The target is a carrier domain-containing protein from Actinoallomurus, possibly just one domain of it: MNPVYDLVSERLVSYFGVPADLVRPEATMEDLEIDSLVLAEIAVILEDECGFRVEDAVAGATADMTLGEIAARLDRERLRAQSGKPAESDESGEWRAEPAEHAS

The starting binder is an antibody Fv: VH: QVQLQQSGAELMKPGASVKISCKATGYTFTDYYMAWVKQRPGHGLEWIGEIDPENGQANYNEKFKGKATFTADTSSNTAYMQLSSLTSEDSAVYYCAREERSTYALDYWGQGTTLTVSS VL: DIQMTQTTSSLSASLGDRVTISCRASQDIFNGLNWYQQKPDGTVKLLIYYASRLQSGVPSRFSGSGSGTDYSLTISNLEQEDIATYFCQQDHALTGTFGGGTKLEIK

Here is the predicted structure of the unmutated complex.
Amino acid sequence: MNPVYDLVSERLVSYFGVPADLVRPEATMEDLEIDSLVLAEIAVILEDECGFRVEDAVAGATADMTLGEIAARLDRERLRAQSGKPAESDESGEWRAEPAEHAS
Amino acid sequence: QVQLQQSGAELMKPGASVKISCKATGYTFTDYYMAWVKQRPGHGLEWIGEIDPENGQANYNEKFKGKATFTADTSSNTAYMQLSSLTSEDSAVYYCAREERSTYALDYWGQGTTLTVSS
Amino acid sequence: DIQMTQTTSSLSASLGDRVTISCRASQDIFNGLNWYQQKPDGTVKLLIYYASRLQSGVPSRFSGSGSGTDYSLTISNLEQEDIATYFCQQDHALTGTFGGGTKLEIK
Repeated sequence: MNPVYDLVSERLVSYFGVPADLVRPEATMEDLEIDSLVLAEIAVILEDECGFRVEDAVAGATADMTLGEIAARLDRERLRAQSGKPAESDESGEWRAEPAEHAS
Repeated sequence: QVQLQQSGAELMKPGASVKISCKATGYTFTDYYMAWVKQRPGHGLEWIGEIDPENGQANYNEKFKGKATFTADTSSNTAYMQLSSLTSEDSAVYYCAREERSTYALDYWGQGTTLTVSS
Repeated sequence: DIQMTQTTSSLSASLGDRVTISCRASQDIFNGLNWYQQKPDGTVKLLIYYASRLQSGVPSRFSGSGSGTDYSLTISNLEQEDIATYFCQQDHALTGTFGGGTKLEIK
């Protein structure tokens, strides 16, 4: 899976207490009991840690979407932000969180 | 009532530059991305890239970096694509298309602009 | 880039037929799949987004199905105005690639 999937999965387990054995790409938002409030909290975490805006992906999410589908949309938003920013000069396929969200 | 009206056909010489316009009416221009798509006979459709009119940021297909440049003018609700250093491979029909932010689909398309590059 | 393949480049069918057009992705695209109709005059319309959701104003005889790498557009009760070329497009990746198109003719 993509790096955004891995990050979201880890936070669902560690921060939101979702059982690790339920976290799979095929699991729907409804299956994981992820509602719009939980998605908004995940969005804040992602924006703080990764420095890309996720509002459009969150606004488009529905209860029948799978975790894999949501993660794909978030990764698209990550790529969209990197293409429009001069944050790193060489993105040779390696994903990394942008440190600017914590810089003064 | 959503309409995307593109500028007319262009006949250009190799090495020149051209600017194609796409005027949007019937919706809030800054609420949607604007995408650009190339169609050559026998080559189907190619996504060139997109621009966010809200902030002017653009994303390009790697194949078109250096070839295409996008701008948007929010005072006239018009998106522009400039193609530089024209070659015969740039001869195509070019479409602008509106992208809905939460679905990513290209829900309304312009009528297309035919570009012919000949020596 | 994600490759989108429409192996049938053209097909002929009779008025009233049910037609299915196939599209295959080179990797899982998680239902990020749209269908477009291009009329002979060049006019392009969105038919289906997110694999199976019907765009507003599109007749219900159009439907989309599939998952993973394999997707289909079905046109039931084929009408004269359905003469067009049909393109799939994935929007899973930022660079949204299109299939090669399937031209539909009425015989």

The site centers on a target helix carrying R73, R76 and R80, interspersed with acidic E69 and E77, with D56 and D64 nearby. Binder residues are labeled heavy or light and numbered sequentially along each chain; unlabeled residues are the target's. All structures and binding effects here are computed, not measured. Each mutant is compared with the parent sequence, meaning the best design so far.

## Mutant 1: heavy A58V, heavy Y104D

Heavy A58 in CDR-H2 grazes S83 and G84, while heavy Y104 in CDR-H3 lies against R73 and R76 and hydrogen-bonds to E77. Benchmarked against the parent sequence, this mutant ranks higher for predicted binding, and both mutations carry forward.

The pose shifts. Heavy D104 forms salt bridges with R76 and R80, and heavy V58 pairs backbones with K85 and touches A97. Pairing with the arginines plausibly outweighs placing an acid near E77, though either mutation could be responsible.

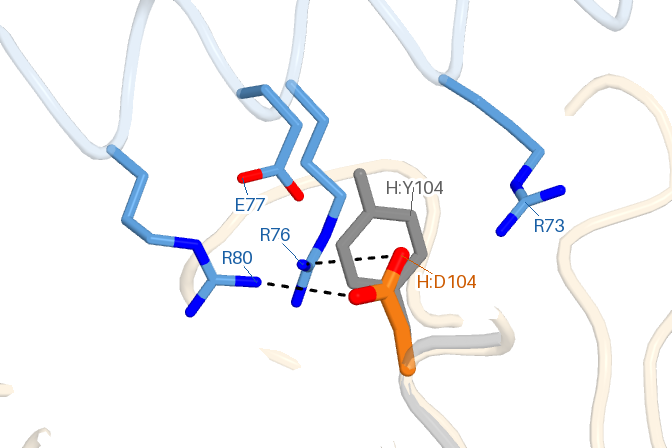
Heavy Y104D, with the old binder overlaid on the new pose, shows the old side chain in gray, the new in orange, and target R73, R76, E77 and R80 in blue. In every panel, a dashed line is a polar contact in that particular model; only those that persist from model to model count as bonds in the text.

## Mutant 2: heavy E50R, light Y50W

Heavy E50 salt-bridges R80; light Y50 in CDR-L2 contacts M65 and R73 and hydrogen-bonds to E69. The predicted result against the parent sequence is far worse.

Heavy R50 puts positive charge beside R76 and R80, making repulsion a likely cause. Light W50 also gives up E69 while reaching G60, and may share the blame.

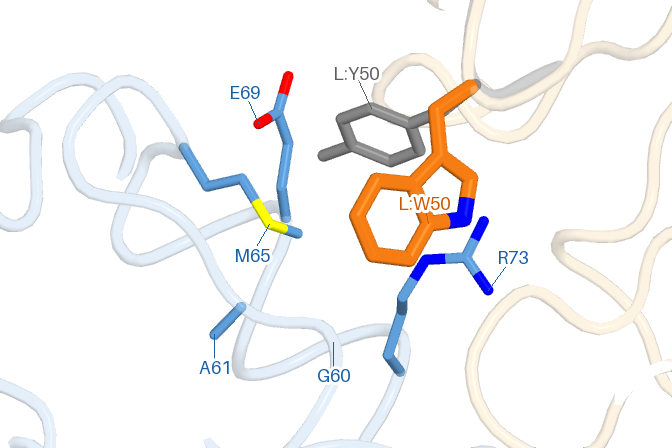
Light Y50W with target G60, A61, M65, E69 and R73.

## Mutant 3: heavy I51W, light L94T

Heavy I51 only brushes W95, and light L94 in CDR-L3 rests on R80. When it comes to this pair, predicted binding stays about where it was, so neither is kept.

Heavy W51 finds no lasting contact, while light T94 retains R80 and adds L79. A smaller polar side chain apparently suffices there.

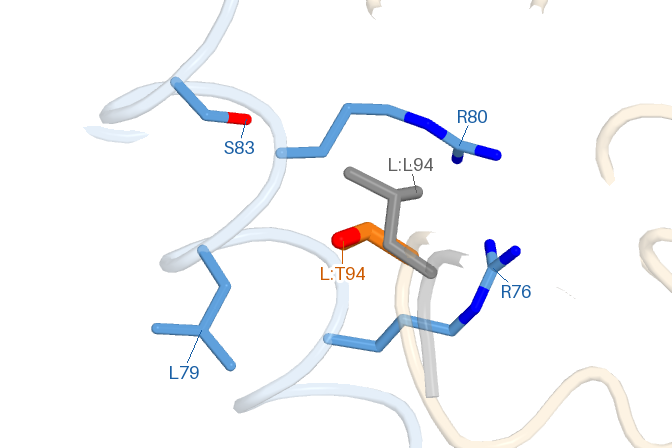
Light L94T with target R76, L79, R80 and S83.

## Mutant 4: heavy D104Y, light A93Q

Heavy D104 bridges R76 and R80, and the light A93 backbone hydrogen-bonds to R76. Judged against the parent sequence, the modelled hold is looser.

The restored tyrosine bonds to E77 again but cannot form salt bridges, and light Q93 hardly reaches R76. This supports an acid at heavy 104, without separating it from the light-chain change.

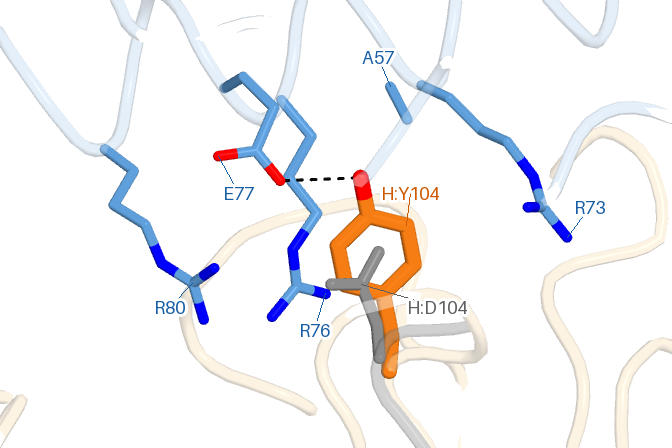
Heavy D104Y with target R73, R76, E77 and R80.

## Mutant 5: heavy V58T, light T95V

Heavy V58 bonds to the K85 backbone and touches A97; light T95 has no stable target contact. If both mutations go in, the predicted verdict is essentially no change, and the parent sequence stays.

Heavy T58 keeps the backbone pairing and adds a hydrogen bond to K85, while light V95 remains uninvolved. Threonine's valine-like shape probably makes it an easy substitute.

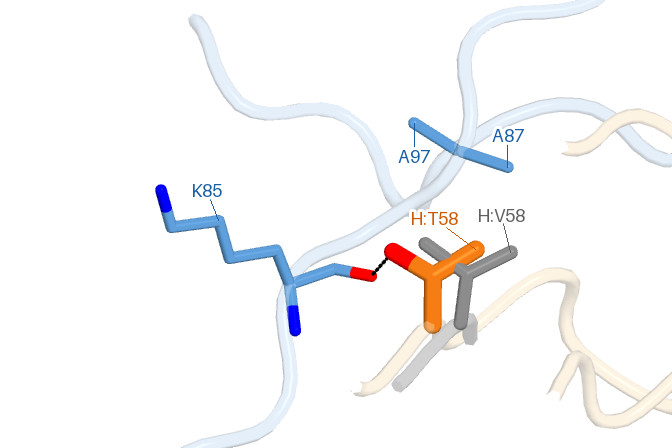
Heavy V58T with target K85, A87 and A97.

## Mutant 6: light Y50V, light L94G

Light Y50 covers M65, E69 and R73, and light L94 leans on R80. Predicted affinity for this mutant is sharply down.

No reliable pose emerges, so there are no new contacts to interpret. Shrinking both side chains may remove too much packing surface, and glycine may also loosen CDR-L3.

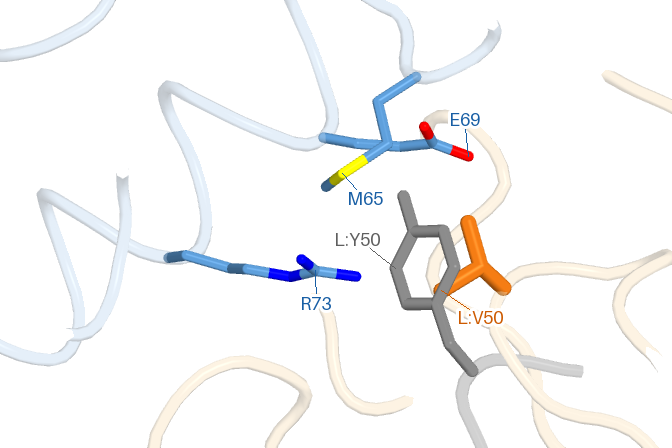
Light Y50V with target M65, E69 and R73.

## Mutant 7: heavy S102L, light N31H

Heavy S102 in CDR-H3 sits against A59, and light N31 in CDR-L1 hydrogen-bonds to E69. Set beside the parent sequence, the mutant ranks far lower for predicted binding.

Heavy L102 reaches A57, G60 and M65, but light H31 lets go of the target, and light F30 loses E69 and A72. The added hydrophobic contact seemingly cannot repay the disruption to CDR-L1.

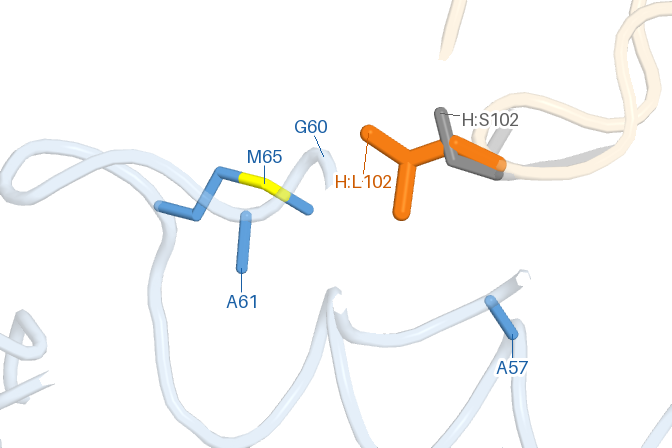
Heavy S102L, with the old binder overlaid on the new pose, beside target A57, G60, A61 and M65.

## Mutant 8: heavy Y33R, light Y50H

Heavy Y33 in CDR-H1 touches and hydrogen-bonds to R80, while light Y50 spans M65, E69 and R73. The computed comparison comes out better, making this the new parent sequence.

Heavy R33 forms salt bridges with D56 and E77, and light H50 hydrogen-bonds to R73. Reaching those acids may more than offset the like charge of nearby R80, although the mutations are not separated here.

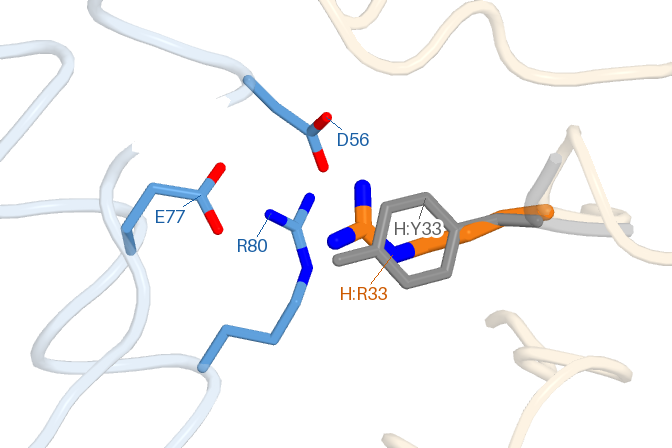
Heavy Y33R with target D56, E77 and R80.

## Mutant 9: heavy R101Y, heavy S102F

In CDR-H3, heavy R101 rests on D56 and heavy S102 on A59. With these mutations, predicted binding gets worse.

Heavy Y101 still meets D56, and heavy F102 spreads across A57, G60, A61, M65 and R73. However, heavy D104 loses a salt bridge to R73, and light A93 its bond to R76. Bulk here may disturb the neighboring polar contacts.

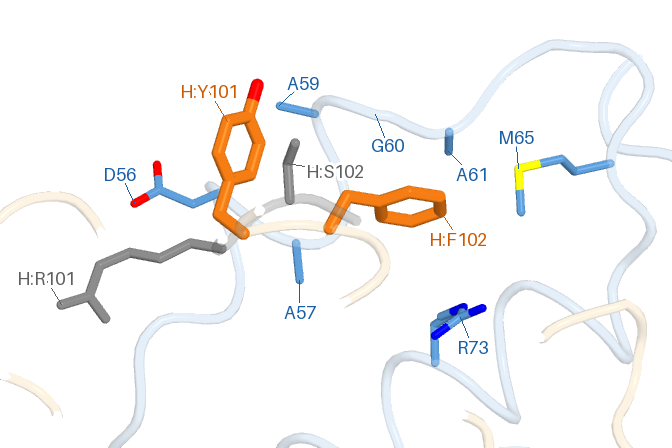
Heavy R101Y and S102F with target D56, A57, A59, G60, A61, M65 and R73.

## Mutant 10: heavy E50Y, heavy V58F

Heavy E50 pairs with R80, and heavy V58 lies along K85. The modelled hold is neither clearly firmer nor looser, so the parent sequence stands.

Heavy Y50 hydrogen-bonds to R80, and heavy F58 moves its backbone bond to G84 and packs more widely, while heavy R33 loses E77. The heavy 50 salt bridge thus looks replaceable, at least in this combination.

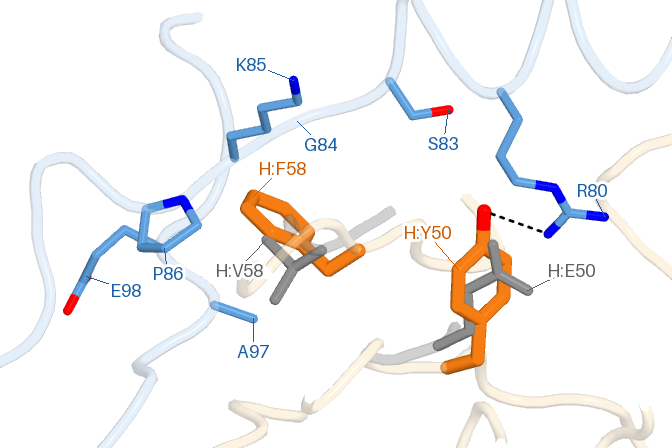
Heavy E50Y and V58F with target R80, G84, K85, P86, A97 and E98.

## Mutant 11: heavy R33D, light L94E

Heavy R33 bridges D56 and E77, and both it and light L94 touch R80. If both become acids, the predicted verdict is severe impairment.

The complex has no dependable pose. Acids near R80 sound attractive, but heavy D33 would probably face repulsion from D56 and E77, and light E94 may carry its own cost.

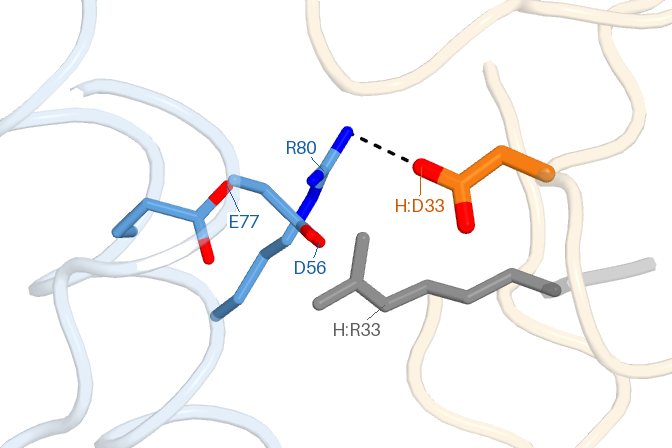
Heavy R33D with target D56, E77 and R80.

## Mutant 12: heavy D31E, heavy T103S

Heavy D31 makes no persistent contact, and heavy T103 bonds to R73 through its backbone. Predicted affinity is about flat, and neither mutation is kept.

Heavy E31 stays uninvolved, heavy S103 preserves the bond, and light H50 trades R73 for E69. A backbone contact probably tolerates losing a methyl group.

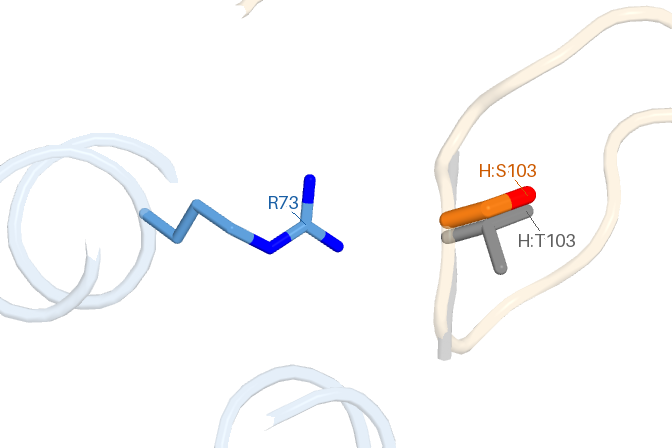
Heavy T103S with target R73.

## Mutant 13: heavy T30H, light R53Q

Heavy T30 has no regular target partner; light R53 in CDR-L2 hydrogen-bonds to T62 and salt-bridges D64. The mutant ranks about equally for predicted binding, leaving the parent sequence unchanged.

Heavy H30 gains nothing, and light Q53 merely skims D64. That salt bridge seems to contribute little.

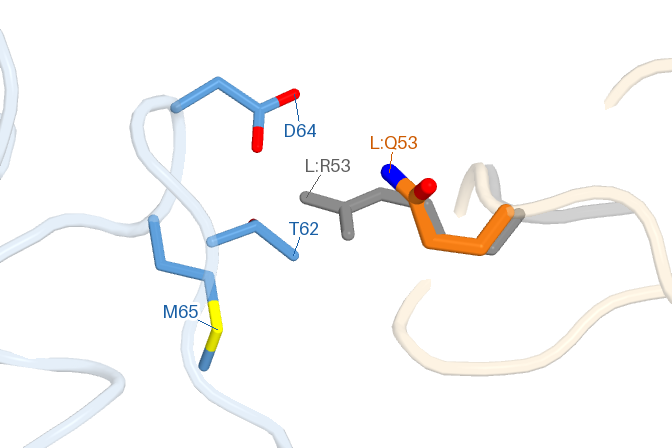
Light R53Q with target T62, D64 and M65.

## Mutant 14: heavy P53A, heavy R101K

Heavy P53 in CDR-H2 grazes W95, and heavy R101 contacts D56. Against the parent sequence, the prediction is better, and both mutations carry forward.

Heavy A53 and K101 touch the same partners as before, while contacts elsewhere disappear, including the light H50 hydrogen bond to R73. The contacts do not explain this gain.

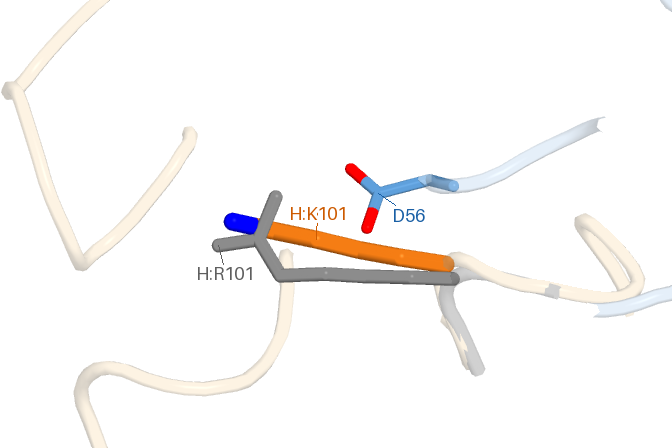
Heavy R101K with target D56.

## Mutant 15: heavy R33E, heavy G56I

Heavy R33 now bridges E77 and leans on R80; heavy G56 in CDR-H2 skims K85, P86, A87 and W95. As for this pair, predicted binding gets worse.

The pose shifts, with heavy E33 bridging R80 and heavy I56 pairing backbones with A87. Heavy Q57 and N59 lose their bonds to the R80 backbone. Those losses, along with the E77 bridge, may outweigh the gains.

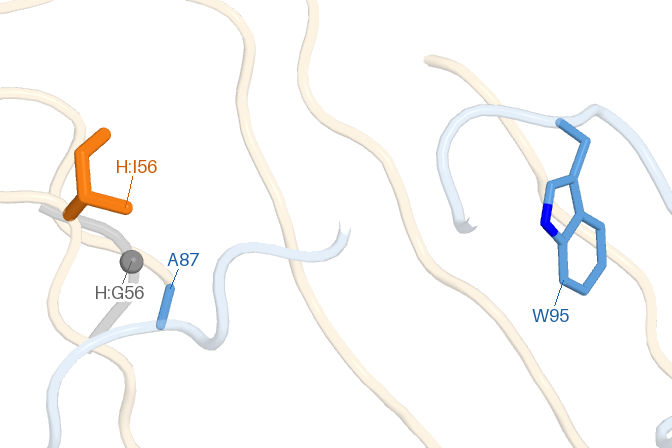
Heavy G56I with target A87 and W95.

## Mutant 16: light H50Y, light H92V

Light H50 rests on R73, and light H92 in CDR-L3 brushes A72 and R76. Judged against the parent sequence, the modelled hold is about as firm, so neither mutation is kept.

Light Y50 adds M65, and light V92 settles against A72. Tyrosine and histidine look similarly acceptable at light 50, hinting that heavy Y33R drives the gain in mutant 8.

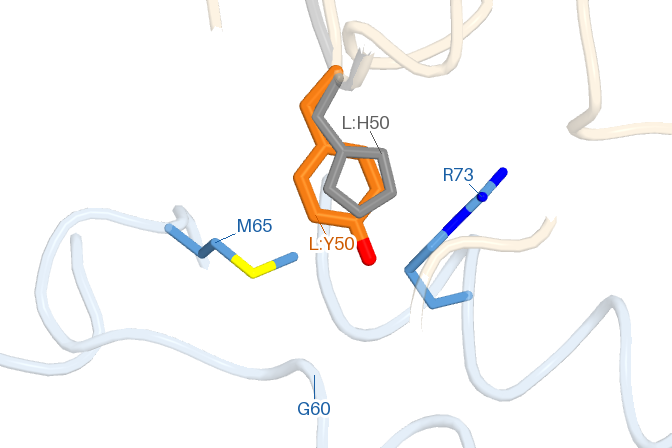
Light H50Y with target G60, M65 and R73.

## The final design

The overall best is mutant 14: VH: QVQLQQSGAELMKPGASVKISCKATGYTFTDYRMAWVKQRPGHGLEWIGEIDAENGQVNYNEKFKGKATFTADTSSNTAYMQLSSLTSEDSAVYYCAREEKSTDALDYWGQGTTLTVSS VL: DIQMTQTTSSLSASLGDRVTISCRASQDIFNGLNWYQQKPDGTVKLLIYHASRLQSGVPSRFSGSGSGTDYSLTISNLEQEDIATYFCQQDHALTGTFGGGTKLEIK

It carries heavy Y33R, P53A, A58V, R101K and Y104D, plus light Y50H. Its predicted binding is far better than the start's, and its interface is confidently modelled.

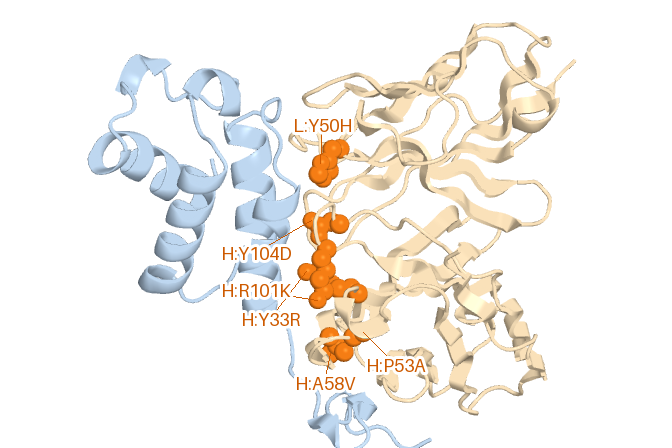
The whole final complex shows the target in pale blue and the binder in pale orange, with side chains that differ from the start as orange spheres.

The predictions favor acids facing the target's arginines: heavy D104 bridges R73, R76 and R80, supported by heavy E50, heavy E99 and light D91. At heavy 33, they favor an arginine that reaches E77. Around this core, they favor a small heavy 102, histidine or tyrosine at light 50, light N31 against E69, and leucine or threonine at light 94 against R80. Heavy 58 bonds through its backbone and tolerates valine, threonine or phenylalanine. Heavy A53 and K101 are favored together, for unclear reasons.

The predictions argue against arginine at heavy 50, acids at heavy 33, bulky hydrophobics at heavy 102, and trimming light 50 and 94 together. Since every mutant changes two positions, each single-position preference remains an inference.